Mutants of a minibinder against Helicobacter phosphoserine phosphatase

Target, phosphoserine phosphatase: MKLAVFDFDSTLVDAETLEVLGEVYGVGEQIKSVTTQAMEGKADFYTSLISRVALLKGMDIHTAKKACESLPLHQGAKEVVQGLHALGYKVVCFSGGFKWATGYFKEKLGLDADFSNTLHVSAGRLTGEVSGPMMRSDSKAEMLASLQELLQVEHTLAIGDGANDISMFKLADLSIAFNAKEITKEHADIIARSLDLREILEYLKA

Starting binder and first parent: GESLLDAIEEILDREYEKQKRELAIMKRNKIGRGNLTEEEHDEVLARQAEEDEKDYEAGKAEVKRYREREQ

In silico complex, binder last:
């Protein structure tokens, strides 16, 4: 079997889910501060994620779900999934974000699976707590390794934008930097030239 | 290639066991305790365990629904 793995934020969707939630709830500046501290090495990925989600405590769940479902897709998102299916790939996404977004877009795009975290709720509001399989900087690589083992994958394709995709790039047979940061481009086999996801299909001609 | 649903179900089981191990480490090493009493910290960890179990059960139910659609 062939497996294609997409990062979700800034790759399938043209947004960062946690930042959108923060802007909607009115805590965007506070989330930026925590993000900046993590980028400066003052907090690891796990601590940063926990701290940022804590700022969403009290957010109405209807409002949060609507924000997650309103994320804009990158151009060609549905067509690239269809093209990969036609080439014999199973197509999945990995996200340090949340099931309300990745699950919605899994159905909309026809992904075969989504792997992301769960925002906790109580009495119709976010508790500010989060859990799931994508809580650490190495979570994407661990999940890819598990899928490769369990599915006996012959070929893996990974597509992503961020530094946290580099570890899974090392496990993939082919890696493509899309909408990517400079450090991510340095570790990818291919650097996409456009912001149209259909470009990926050009690199996969059998 | 085995079913992707079989792989997802195995991953759900592995993640749930990993979550339980992580909570045990957090309790033993007082991670996230701060100024909480042991009882207060145990309550925080118990709430986390309840959420992890709920997520696990929801994931298993989703796999079951997808298997039934494929029949």
């Amino acid at each position: 079997m062939k497996l294609a793995v997409f990062d979700f934020d800034s790759t399938l969707v043209d947004a960062e889910t946690l930042e959108v939630l923060g802007e909607v709830y009115g805590v965007g500046e506070q989330i930026k501060s925590v993000t900046t501290q993590a980028m400066e090495g003052k907090a690891d990925f796990y601590t940063s994620l926990i701290s940022r989600v804590a700022l969403l405590k009290g957010m109405d769940i209807h409002t949060a779900k609507k924000a997650c479902e309103s994320l804009p897709l990158h151009q060609g998102a549905k067509e690239v999934v269809q093209g990969l299916h036609a080439l014999g790939y199973k197509v999945v996404c990995f996200s340090g974000g949340f099931k309300w977004a990745t699950g919605y877009f899994k159905e909309k795009l026809g992904l075969d699976a989504d792997f992301s975290n769960t925002l906790h709720v109580s009495a119709g509001r976010l508790t500010g707590e989060v859990s799931g399989p994508m809580m650490r900087s190495d979570s994407k690589a661990e999940m890819l390794a598990s899928l490769q083992e369990l599915l006996q994958v012959e070929h893996t394709l990974a597509i992503g934008d961020g530094a946290n995709d580099i570890s899974m790039f090392k496990l993939a047979d082919l890696s493509i930097a899309f909408n990517a940061k400079e450090i991510t481009k340095e570790h990818a086999d291919i650097i996409a030239r456009s912001l149209d996801l259909r470009e990926i299909l050009e690199y996969l001609k059998a | 290639g085995e079913s992707l649903l079989d792989a997802i179900e195995e991953i759900l089981d592995r993640e749930y066991e990993k979550q339980k191990r992580e909570l045990a480490i957090m309790k033993r090493n007082k991670i996230g305790r701060g100024n909480l009493t042991e009882e207060e910290h145990d309550e925080v960890l118990a709430r986390q365990a309840e959420e992890d179990e709920k997520d696990y059960e929801a994931g298993k139910a989703e796999v079951k629904r997808y298997r039934e659609r494929e029949q």

All structures and binding outcomes here are computational predictions, and none has been measured.

1. Binder G1, in the loop before helix 1, has no steady contact with the target. What does G1Y do?

Result: Predicted binding is about the same, and the parent stays. Y1 rests against target L150 and forms a backbone-to-backbone hydrogen bond with it, so a new contact need not bring a gain.

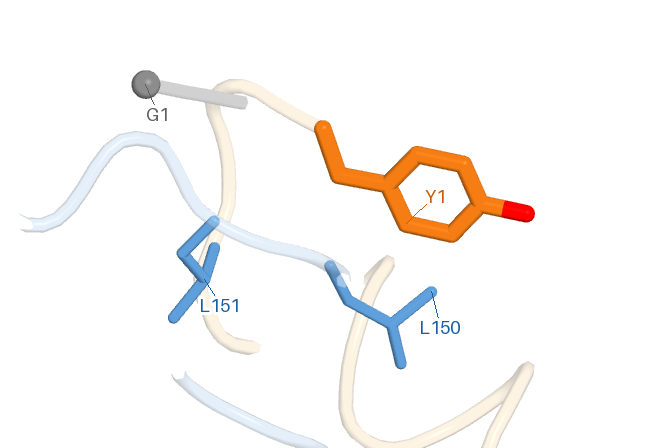
G1Y near target L150 and L151, with the old binder laid onto the new pose; the old residue is gray, the new one orange and the target's blue. Each close-up shows one of several predicted models, with close polar atoms joined by dashes; the text follows the consensus of the predictions, so the two can differ.

2. Binder L4, in helix 1, lies against target D112. How does the shorter side chain of L4A fare?

Result: The mutation is predicted to destabilize the complex greatly and is dropped. The mutant cannot be placed reliably on the target, which suggests that leucine's nonpolar bulk helps seat helix 1.

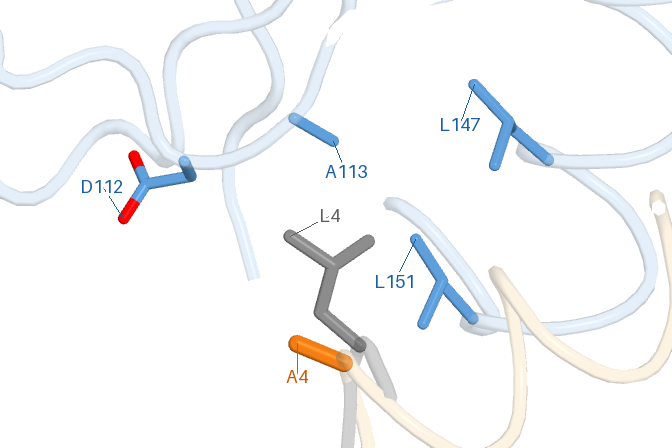
L4A laid onto the parent's pose, near target D112, A113, L147 and L151.

3. Binder D55, in helix 2, touches target T118 and hydrogen-bonds to S131. What follows from D55L?

Result: Predicted stability hardly changes, so D55 stays. Leucine still meets T118 but cannot make the hydrogen bond to S131. Nonpolar contact may make up for the loss.

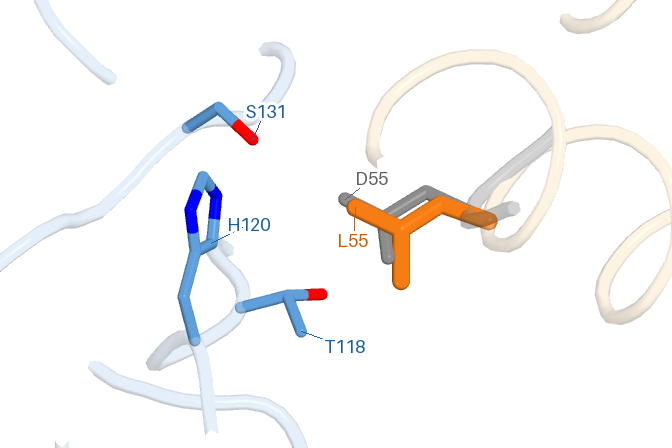
D55L beside target T118, H120 and S131.

4. Binder K54, in helix 2, makes no lasting target contact. Does K54I matter?

Result: Predicted binding is weaker, and the mutant is set aside. I54 does not engage the target either, so contacts do not explain the loss. Possibly a β-branched, nonpolar residue suits this helical position less well.

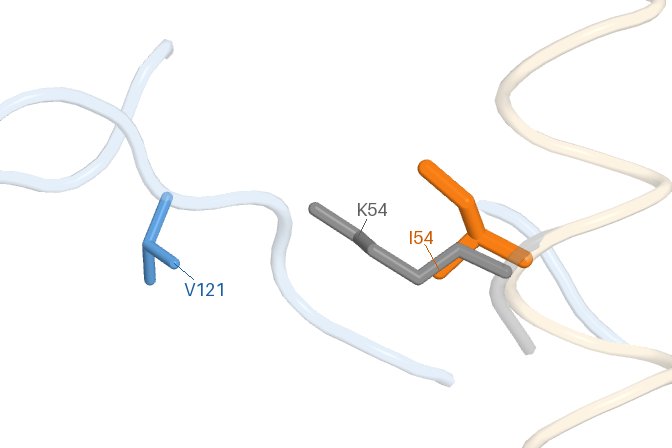
K54I near target V121.

5. Binder E2, in the opening loop, has no regular partner on the target. What happens with E2M?

Result: E2M is predicted to stabilize the complex, and this mutant becomes the parent. M2 lies against target L150, and their backbones share a hydrogen bond. Methionine probably suits this nonpolar neighbor better than charged glutamate does.

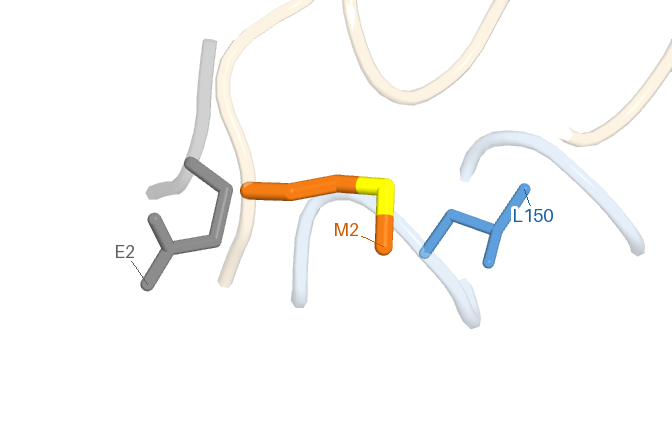
E2M beside target L150.

6. Binder E43, in helix 2, has no steady contact across the interface. What is the effect of E43A?

Result: Predicted binding is essentially unchanged, and the E2M parent is kept. A43 also stays clear of the target, which likely explains the indifference.

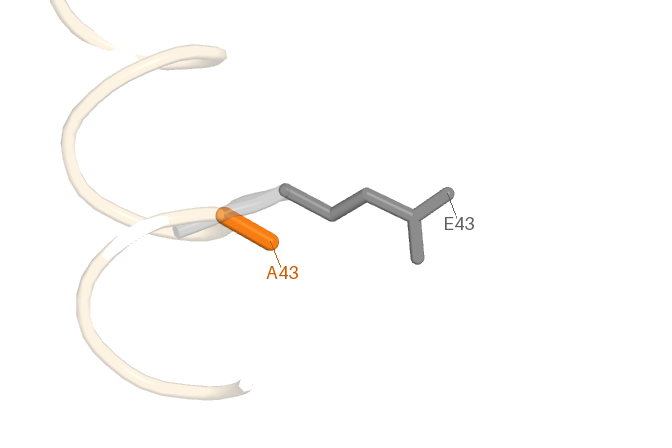
E43A, with no target residue close enough to draw.

7. Binder E15, in helix 1, touches target P133 in the starting design but has no steady contact in the current parent. How does E15W compare?

Result: Predicted binding is stronger, making E2M+E15W the parent. W15 lies against target G132 and P133. Glycine leaves its backbone accessible and proline offers a nonpolar ring, a surface that plausibly suits a broad aromatic side chain.

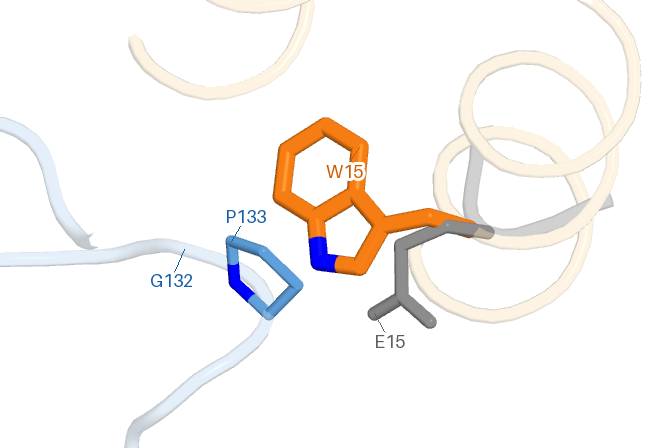
E15W beside target G132 and P133.

8. Binder W15 now rests on target G132 and P133. What does W15P do to the complex?

Result: Predicted binding is far weaker, and W15 is retained. No dependable binding arrangement emerges. Proline removes the aromatic surface and lacks the backbone NH that a helix uses for hydrogen bonding, so lost packing and helix distortion may both contribute.

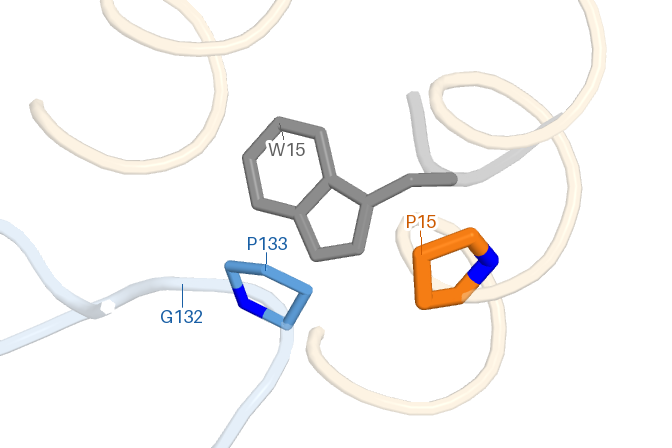
W15P with target G132 and P133.

9. Binder R14, in helix 1, forms a salt bridge with target E149. How does R14I fare?

Result: The mutation is predicted to destabilize the complex, so R14 stays. I14 finds no steady partner, and binder E62 switches its salt bridge from target K99 to K106. Losing the charge pair with E149 is the likeliest cause.

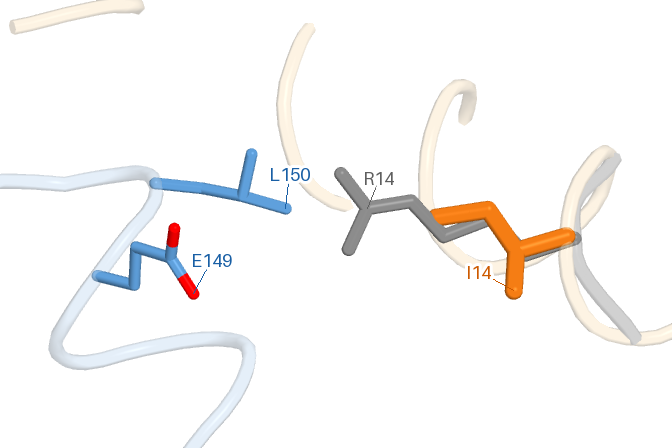
R14I near target E149 and L150.

10. Binder Y66, in helix 2, hydrogen-bonds to target K106 and E107. What comes of Y66L?

Result: Predicted stability is about level, and the parent stands. L66 only grazes K106. Binder E62 loses its salt bridge to target K99 and trades one like-charged target neighbor, D114, for another, E107. Binder R65 approaches the similarly charged target K106, while binder L4 gains contact with target K90. The tyrosine's hydrogen bonds seem dispensable, or these shifts offset their loss.

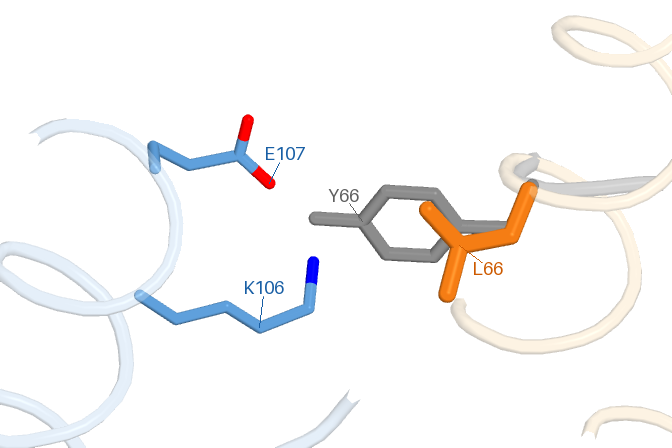
Y66L near target K106 and E107.

11. Binder L4 sits against target D112 and L151 in this parent. What happens with L4D?

Result: A large loss of stability is predicted, and L4 is kept. The mutant has no reliably modelled position on the target. Aspartate would put a negative charge beside acidic D112 and nonpolar L151, but the similar outcome of L4A points to lost hydrophobic bulk as a shared cause.

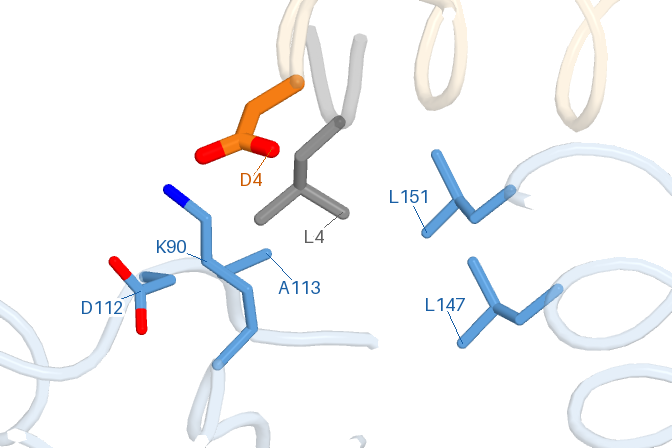
L4D with target K90, D112, A113, L147 and L151.

12. Binder E51, in helix 2, leans on target H120. What does E51M change?

Result: The complex is predicted to be more stable, and E2M+E15W+E51M becomes the parent. M51 keeps the H120 contact and reaches target E129. Binder D55 exchanges its packing against target T118 for a hydrogen bond and also bonds to the backbone of target G132. Methionine probably helps by adding packing and removing a negative charge near E129.

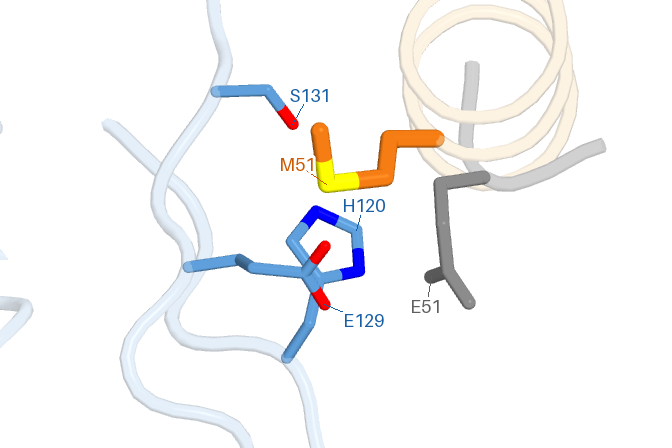
E51M beside target H120, E129 and S131.

13. Binder D52, in helix 2, only brushes target S131. Does the larger side chain of D52Y make a difference?

Result: Predicted binding stays much the same, and the mutation is not carried forward. Y52 makes fuller contact with S131, but binder D55 loses its hydrogen bond to the target G132 backbone. The changes may cancel.

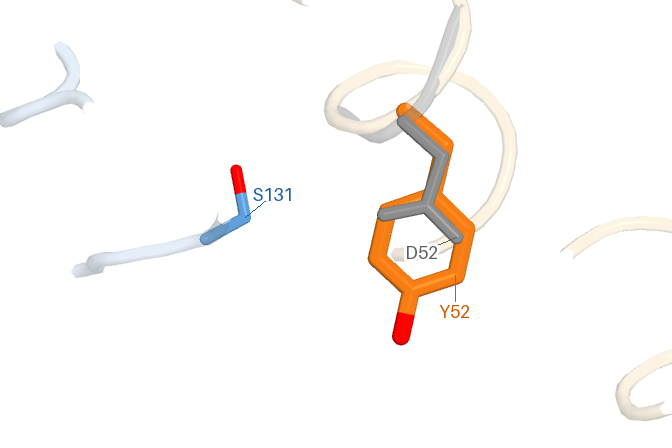
D52Y near target S131.

14. Binder D55 now hydrogen-bonds to target T118, S131 and the G132 backbone, and also presses against S131. How does D55H compare?

Result: No clear change in stability is predicted, so D55 remains. H55 hydrogen-bonds to T118 and lies against target T118, G132 and P133. Elsewhere, binder I8 meets target A113, and binder W15 and M51 gain hydrogen bonds involving backbone atoms with target G132 and S131, respectively. As with D55L, different contacts appear to serve about equally well.

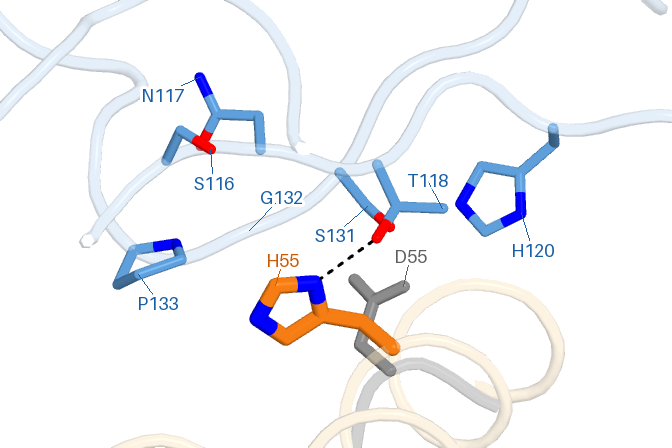
D55H among target S116, N117, T118, H120, S131, G132 and P133.

15. Binder D52 still makes only glancing contact with target S131. What is the effect of D52L?

Result: The mutant roughly matches the parent in predicted binding and is not adopted. L52 has no steady target contact, and binder D55 again loses its bond to the target G132 backbone. Neither that bond nor the side chain at 52 seems decisive.

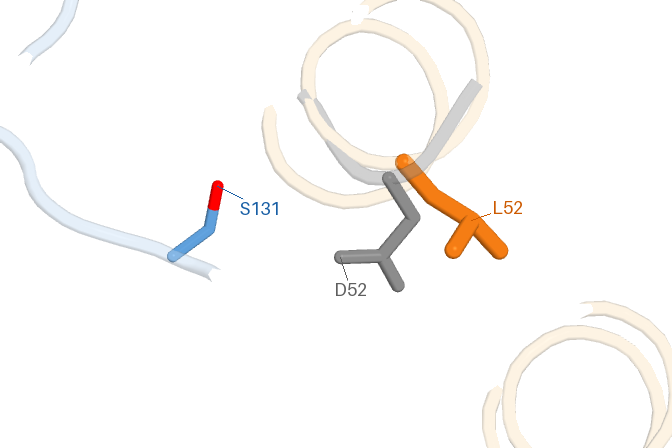
D52L near target S131.

16. Binder Q19, in helix 1, has no persistent target contact. What does adding a positive charge with Q19K do?

Result: Predicted binding holds steady, and the parent is unchanged. K19 likewise finds no partner, probably because it lies too far from the target.

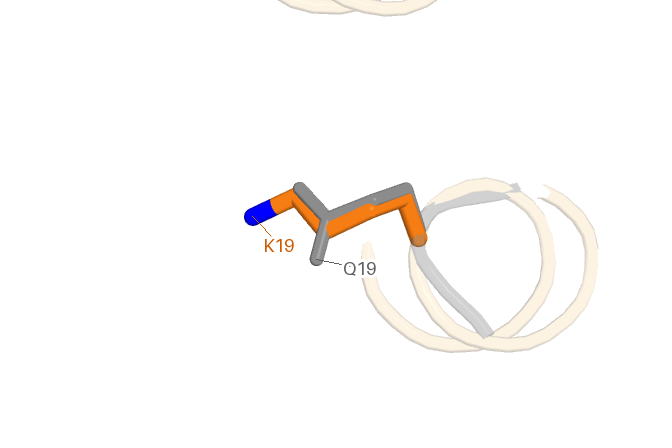
Q19K, with no target residue near enough to show.

The best design of the series is E2M+E15W+E51M, with far stronger predicted binding than the start: GMSLLDAIEEILDRWYEKQKRELAIMKRNKIGRGNLTEEEHDEVLARQAEMDEKDYEAGKAEVKRYREREQ

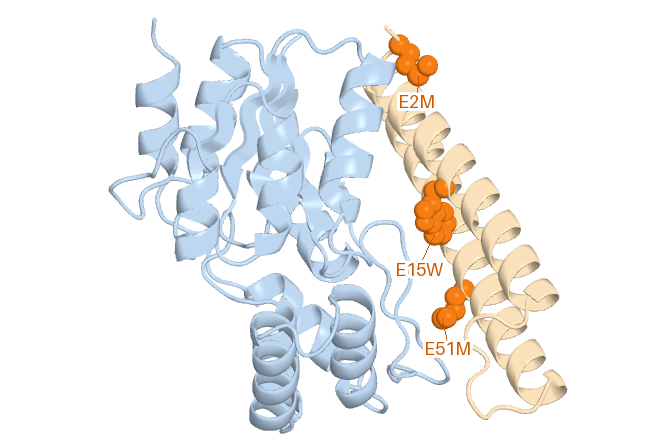
The whole final complex, with the target pale blue, the binder pale orange and the side chains that differ from the start as orange spheres.

Against this target, the predictions favor a nonpolar face on binder helix 1. Position 4 needs a hydrophobic side chain such as leucine beside target D112 and L151. Binder A7, I8 and I11, untested here, extend that face across target F115, M143, S146, L147, L150 and L151. Around it, the favored binder residues are methionine at 2 against target L150, arginine at 14 paired with target E149, tryptophan at 15 over target G132 and P133, and methionine at 51 against target H120 and E129.

Binder positions 55 and 66 contact the target but tolerate the replacements tried, and the mutations at 1, 19, 43 and 52 bring no predicted gain. The predictions argue against alanine or aspartate at 4, proline at 15, giving up the salt bridge at 14, and isoleucine at 54, even though that position makes no steady contact with the target.